The target was a HigA2-like helix-turn-helix domain-containing protein: MKRRSSHRRAGRPPAESDSDFDLDLADEAMLAAKSRFVQKLNMLMATYGLSEAEAAAIAEMVRPPDTPAQRERLRNVSLDQLIMTLMSFGQHVEIVVTPAERPGLTGITVSA

The starting antibody Fv, with heavy (HC) and light (LC) chains each numbered sequentially, was: VH: QVQLVQSGAEVKKPGSSVKVSCKASGGNFTLSNFSWVRQAPGQGLEYLGEVFVTGDAANYNKKFKGRVTITADKSTSTAYMELSSLRSEDTAVYYCARGPILKVGRAGPMEYWGQGTMVTVSS VL: DVVMTQSPLSLPVTLGQPASISCRSSQSVLRSSGDNYLNWFQQRPGQSPRRLIYKGSNRDSGVPDRFSGSGSGTDFTLKISRVEAEDVGVYYCMQDLHLPYTFGQGTKLEIK

Predicted starting complex, target first:
Amino acid sequence: MKRRSSHRRAGRPPAESDSDFDLDLADEAMLAAKSRFVQKLNMLMATYGLSEAEAAAIAEMVRPPDTPAQRERLRNVSLDQLIMTLMSFGQHVEIVVTPAERPGLTGITVSA
Amino acid sequence: QVQLVQSGAEVKKPGSSVKVSCKASGGNFTLSNFSWVRQAPGQGLEYLGEVFVTGDAANYNKKFKGRVTITADKSTSTAYMELSSLRSEDTAVYYCARGPILKVGRAGPMEYWGQGTMVTVSS
Amino acid sequence: DVVMTQSPLSLPVTLGQPASISCRSSQSVLRSSGDNYLNWFQQRPGQSPRRLIYKGSNRDSGVPDRFSGSGSGTDFTLKISRVEAEDVGVYYCMQDLHLPYTFGQGTKLEIK
Repeated sequence: MKRRSSHRRAGRPPAESDSDFDLDLADEAMLAAKSRFVQKLNMLMATYGLSEAEAAAIAEMVRPPDTPAQRERLRNVSLDQLIMTLMSFGQHVEIVVTPAERPGLTGITVSA
Repeated sequence: QVQLVQSGAEVKKPGSSVKVSCKASGGNFTLSNFSWVRQAPGQGLEYLGEVFVTGDAANYNKKFKGRVTITADKSTSTAYMELSSLRSEDTAVYYCARGPILKVGRAGPMEYWGQGTMVTVSS
Repeated sequence: DVVMTQSPLSLPVTLGQPASISCRSSQSVLRSSGDNYLNWFQQRPGQSPRRLIYKGSNRDSGVPDRFSGSGSGTDFTLKISRVEAEDVGVYYCMQDLHLPYTFGQGTKLEIK
């Protein structure tokens, strides 16, 4: 019977998504988004071939978060520093905020 | 309409320090690089170093062995150069120059220059 | 340090005639990206330096088209197709690939 499949597509998320904003999940979503920006900055660096002086200037914004210590350092890099560094590479950064599709699906998606 | 306005002339004794300011207007201060270049009387141009405002990073000409400190203050849109342990051969006009933090595409260094600050070191 | 050598150091020119200034670097200033990190500055008497050319051949906004830069790697030339009275001053090349950045000695352009 195909009708139950249709109900699931239209249905609400579980009750947990109605109740709480989870600070730990939000922090991890932010770290994941920052990681995507770091990945994009590394691709831009490879494309443009920065001098040693230029690379030093943005070193904190391009360090890959490959270890737990490096991930903690990335938490301390602000989102505005990452965005400004992207703009220095001539990028246009568009930020679009929409309601979550379901209450429990809040997060940050980086489409770079 | 980018403008760079430097602090006034200074007369200093050997062994002292000088701090020259460079007030920036126009453009995005945070996306900027500020370089310092000096010119002794009748001589050519010499690079001292630079600061990158976004990352708060700096490069220095090692000829000066840590006597030079270059900083930027976002709240006042002002770059600074401090030269310590002054010697008579440090007598020069000191220029600040501004450019983008990255030289990507149609971009290069030292696009805009201040009016210069004369520093005279004599006993 | 990279040594930048300009020739000639003194350049008397008749109004309306062309002028040519050579700049040679002791190391290549060409990045693998194809960009030459070579710039030209003009310093008129009693004034601050003004950038004319960046990345070897890119003319700054507001710089007359009688100024052109050419060359690659270690050998660069600044040309003025028709010298005007306002062109009097000292011209410097500068490399910004290798730290510390270094200037040429300057070429003093004079009328007659």

All structures and binding effects described here were computed, not measured.

The first mutant carried HC p.Leu102Phe in CDR-H3, where the leucine had rested against target Leu50, Glu54, Ser88 and Phe89. Compared with the parent sequence, the edit produced about equivalent predicted binding and was not kept. The binder adopted a different pose, with the phenylalanine against target Ile58, Thr85, Ser88 and Phe89. The larger ring apparently traded one set of contacts for another.

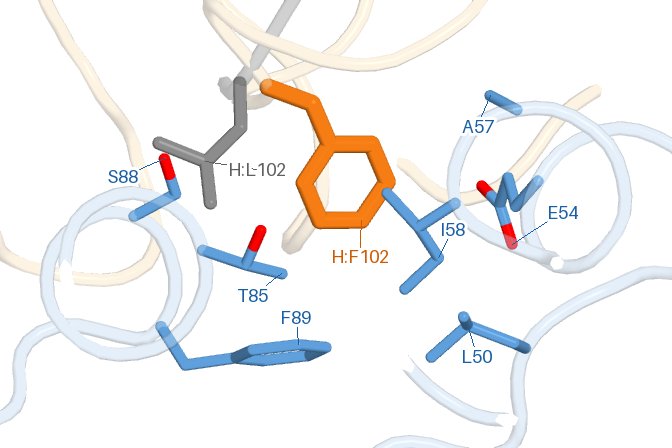
HC p.Leu102Phe, with the parent laid onto the new pose, showing the old side chain in gray, the new in orange, and target residues including Leu50, Ile58, Ser88 and Phe89 in blue. Dashes in these pictures mark polar contacts in a single prediction; the description keeps to bonds found in a majority of the models.

HC p.Gly55Trp replaced a CDR-H2 glycine that had only grazed target Ala57. The edit appeared highly beneficial to predicted binding, and this mutant became the parent sequence. The tryptophan lay against target Ala57, Ile58, Met61 and Thr85 and hydrogen-bonded to Thr85, probably covering a largely nonpolar helical surface that glycine had left open. Nearby, hydrogen bonds formed from the HC Thr54 backbone to target Gln81 and from HC Asn59 to the target Ala53 backbone, while HC Leu102 lost touch with target Leu50.

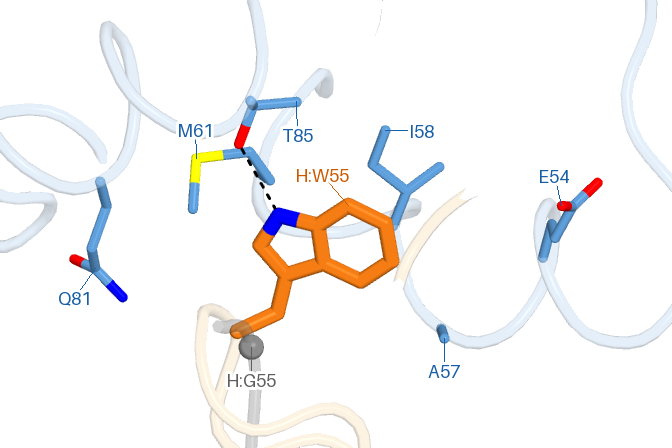
HC p.Gly55Trp with target Glu54, Ala57, Ile58, Met61, Gln81 and Thr85.

HC p.Thr54Leu changed the neighboring residue, whose backbone had bonded to target Gln81. Once the edit was made, the binder was predicted to grip more tightly than the parent sequence, and the leucine was carried forward. It retained the backbone bond and added packing against target Gln81, Met84 and Thr85, suggesting that a longer, nonpolar side chain reached this helix better. Elsewhere, LC Tyr37 gained a hydrogen bond to the target Gly49 backbone, and HC Ile101 lost contact with target Ser88.

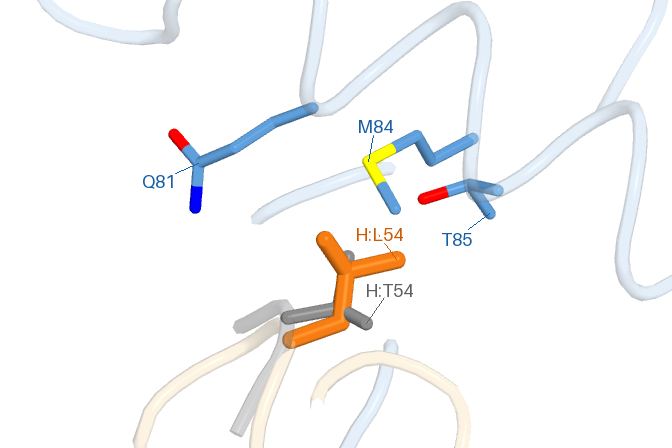
HC p.Thr54Leu with target Gln81, Met84 and Thr85.

The next mutant combined HC p.Lys103Ser and LC p.Arg31Asn. The CDR-H3 lysine had leaned on target Glu54 and bonded to it through its own backbone. The CDR-L1 arginine had covered target Gly49 and Leu50, hydrogen-bonding to the Leu50 backbone. Computed binding strength shrank sharply, and both edits were dropped. In an altered pose, HC Ser103 merely brushed target Asn42 and Gln70, while LC Asn31 bonded to target Asp66 and touched Thr67. This pair alone could not show which edit was responsible.

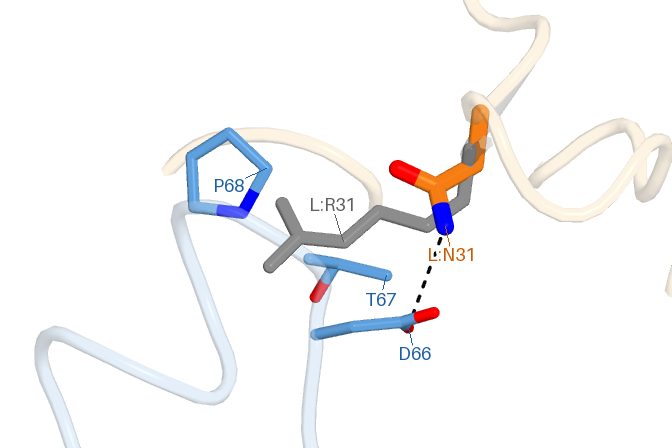
LC p.Arg31Asn, with the parent laid onto the new pose, beside target Asp66, Thr67 and Pro68.

LC p.Arg31Asn was then tried alone, removing the arginine that lay over target Gly49 and Leu50. By the model's reckoning, this mutant was a far weaker binder than the parent sequence, which was retained. No reliable pose emerged. This edit therefore sufficed for a large loss, perhaps because asparagine was too short to reach the target loop.

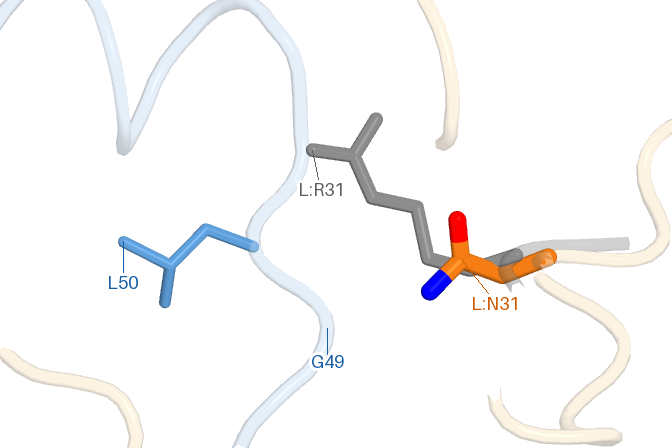
LC p.Arg31Asn, laid onto the parent's pose, with target Gly49 and Leu50.

LC p.Arg31Ser put serine in place of the same loop-contacting arginine. Compared with the parent sequence, it produced much looser predicted binding and was discarded. Again the binder could not be placed with confidence. Neither small polar residue seemed able to replace the arginine's hold on the loop in this background.

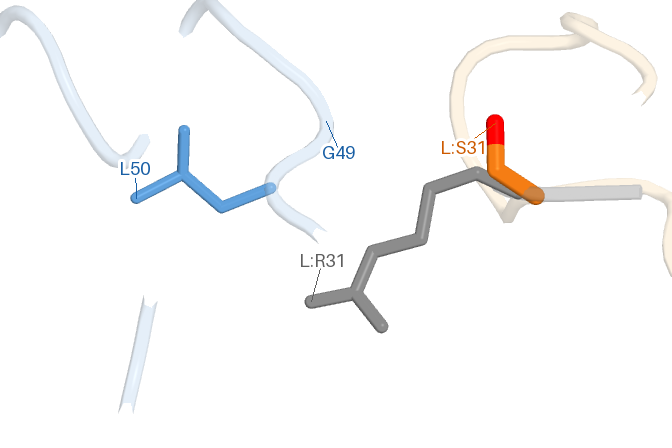
LC p.Arg31Ser, laid onto the parent's pose, with target Gly49 and Leu50.

HC p.Lys103Ser was next paired with LC p.Arg31Ser, changing the lysine at target Glu54 and the arginine at target Gly49 and Leu50. The pair appeared severely detrimental to modelled binding and was not kept. The pose changed, leaving HC Ser103 in faint contact with target Gln70 and LC Ser31 skimming target Asp66 and Thr67. Losing the arginine was a plausible cause, given its effect alone.

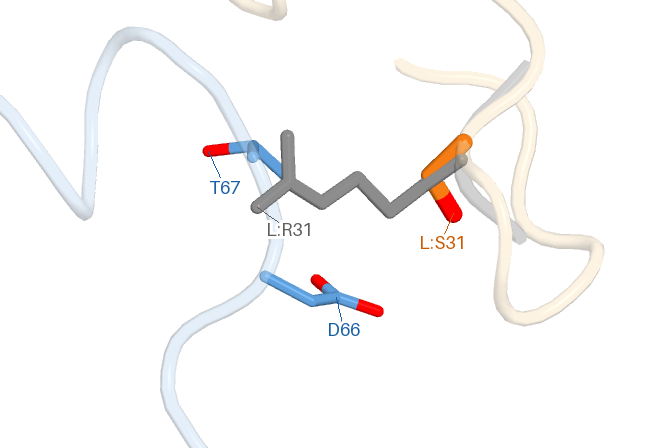
LC p.Arg31Ser, with the parent laid onto the new pose, beside target Asp66 and Thr67.

Another mutant joined HC p.Asn33Arg with HC p.Lys103Ser. The CDR-H1 asparagine had made no consistent contact, whereas the lysine had engaged target Glu54. With both edits made, the binder was expected to grip more tightly, and it became the parent sequence. HC Arg33 formed a salt bridge with target Glu54, while HC Ser103 kept the backbone bond and added another hydrogen bond to that glutamate. HC Arg106 also bonded to the target Ser88 backbone. A positive charge and a hydroxyl likely suited the carboxylate, although neither edit could be credited separately.

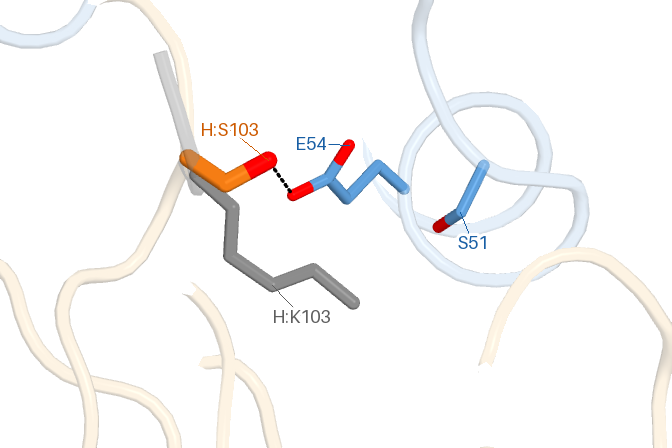
HC p.Lys103Ser with target Ser51 and Glu54.

HC p.Trp55Tyr was tested with LC p.Arg31Ser. The tryptophan had covered target Ala57, Ile58, Met61 and Thr85, and the arginine target Gly49 and Leu50. Predicted binding strength persisted at about the same level, and the parent sequence stayed. The tyrosine reproduced the tryptophan's contacts, including the hydrogen bond, and also reached target Gln81. LC Ser31 made no lasting contact, but LC Ser33 met target Tyr48. The arginine was thus dispensable here, possibly because the added bonds to target Glu54, or the tyrosine itself, steadied the pose.

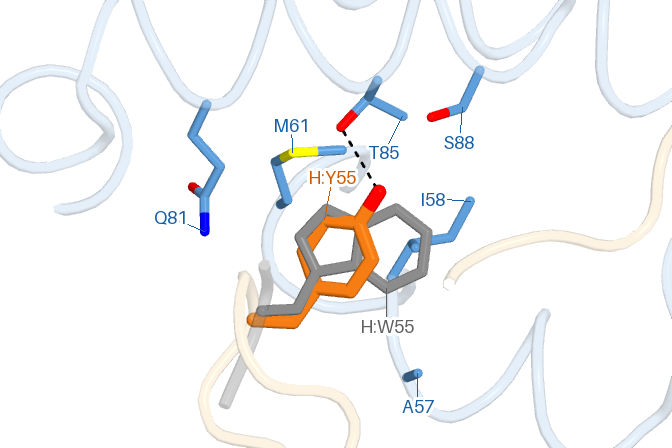
HC p.Trp55Tyr with target Ala57, Ile58, Met61, Gln81, Thr85 and Ser88.

LC p.Tyr101Phe removed the hydroxyl from a CDR-L3 ring that sat against target Ala53. By the model's reckoning, the mutant bound about as well as the parent sequence, and it was not adopted. The phenylalanine still touched target Ala53, so the hydroxyl seemed to contribute little. HC Arg33 lost its packing against target Glu54 without evident cost.

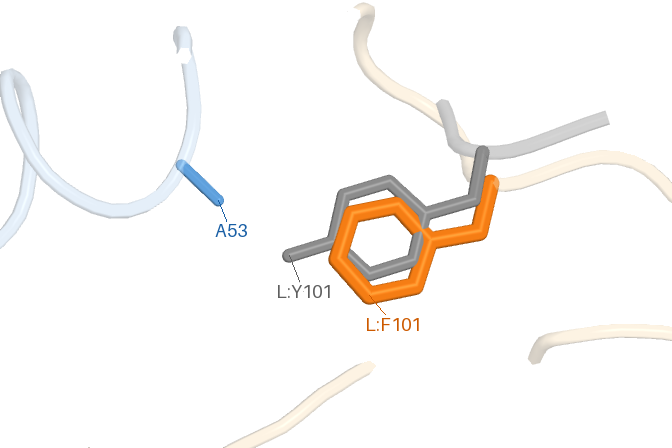
LC p.Tyr101Phe with target Ala53.

HC p.Leu54Ile altered the branching of the side chain that lay against target Gln81, Met84 and Thr85. Relative to the parent sequence, it produced roughly equivalent computed binding, and leucine was retained. Isoleucine preserved the backbone bond and the packing on target Gln81 and Met84, which was apparently enough. Its contact with target Thr85 lapsed, as did the bond from LC Tyr37 to target Gly49.

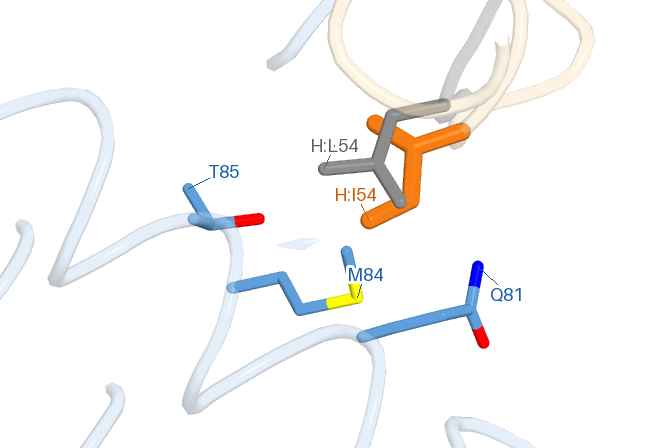
HC p.Leu54Ile with target Gln81, Met84 and Thr85.

HC p.Trp55Ile was combined with LC p.Leu99Tyr. The tryptophan had spanned target Ala57, Ile58, Met61 and Thr85, and the CDR-L3 leucine had touched target Glu52 and Ala53. The pair appeared detrimental to predicted binding and was dropped. HC Ile55 reached only target Ala57, while LC Tyr99 kept its backbone bond to target Glu52 but packed only against Ala53. The hydrogen bonds from HC Asn59 and Arg106 also disappeared. Loss of the ring at HC 55 was a likely cause, but the edits were not separated.

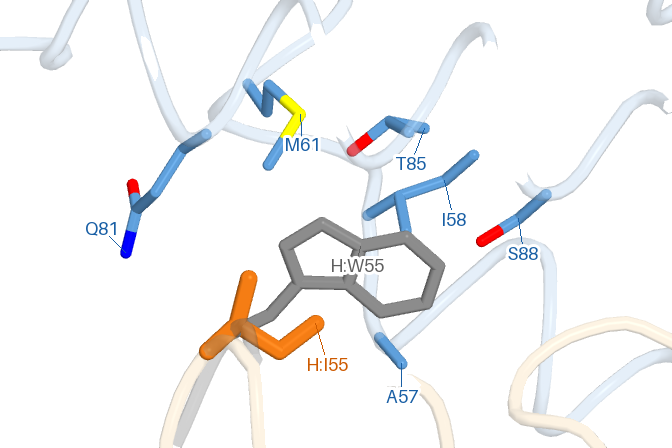
HC p.Trp55Ile with target Ala57, Ile58, Met61, Gln81, Thr85 and Ser88.

HC p.Trp55Phe exchanged the same tryptophan, which had both packed against the helices and bonded to target Thr85. Once the edit was made, the binder was predicted to grip about as tightly as the parent sequence, which stayed in place. Phenylalanine covered target Ala57, Ile58, Met61 and Thr85 without the hydrogen bond, implying that aromatic packing mattered more.

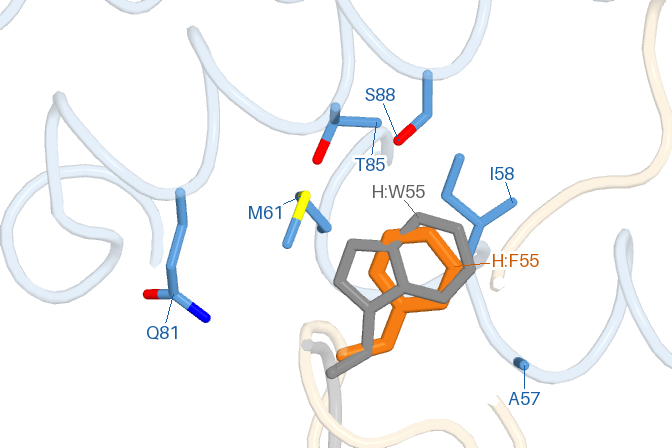
HC p.Trp55Phe with target Ala57, Ile58, Met61, Gln81, Thr85 and Ser88.

LC p.Asp96Glu lengthened a CDR-L3 residue that had scarcely reached target Ser51. Modelled binding strength held about steady, and the edit was not kept. The glutamate remained just as marginal, probably explaining the indifference, although LC Tyr37 lost its bond to target Gly49.

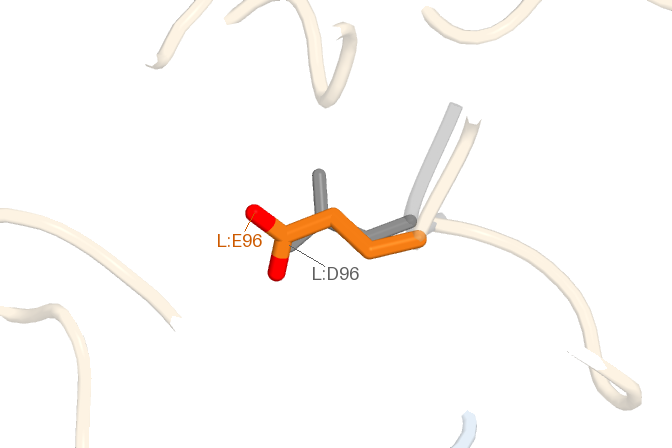
LC p.Asp96Glu, with no target residue near enough to be drawn.

The best design carried HC p.Asn33Arg, p.Thr54Leu, p.Gly55Trp and p.Lys103Ser. It had a confidently modelled interface and was predicted to bind far better than the start: VH: QVQLVQSGAEVKKPGSSVKVSCKASGGNFTLSRFSWVRQAPGQGLEYLGEVFVLWDAANYNKKFKGRVTITADKSTSTAYMELSSLRSEDTAVYYCARGPILSVGRAGPMEYWGQGTMVTVSS VL: DVVMTQSPLSLPVTLGQPASISCRSSQSVLRSSGDNYLNWFQQRPGQSPRRLIYKGSNRDSGVPDRFSGSGSGTDFTLKISRVEAEDVGVYYCMQDLHLPYTFGQGTKLEIK

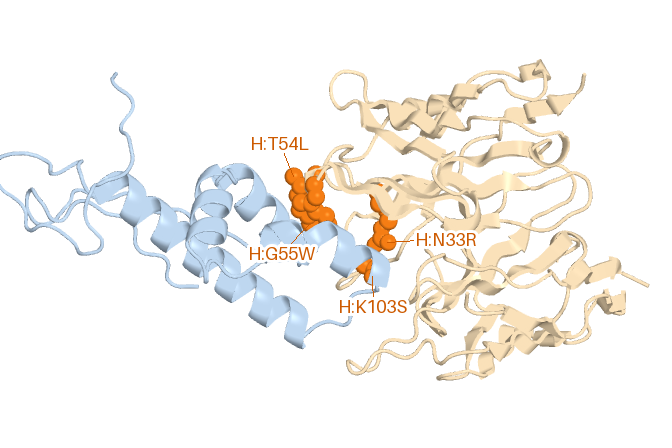
The whole final complex, with the target pale blue, the binder pale orange and side chains that differ from the start as orange spheres.

Against this target, the predictions favored an aromatic ring at HC 55 over target Ala57, Ile58, Met61 and Thr85, with leucine or isoleucine at HC 54 against target Gln81 and Met84. They also favored HC Arg33 and Ser103 together around target Glu54. Nonpolar HC Leu31, Phe52, Leu102 and Val104 supplied surrounding packing, and either tyrosine or phenylalanine served at LC 101. Arginine was the safer choice at LC 31, beside target Gly49 and Leu50, since serine was tolerated only after further HC edits. The predictions argued against glycine at HC 55, less certainly against isoleucine there, and against shortening LC Arg31 without support elsewhere in the interface.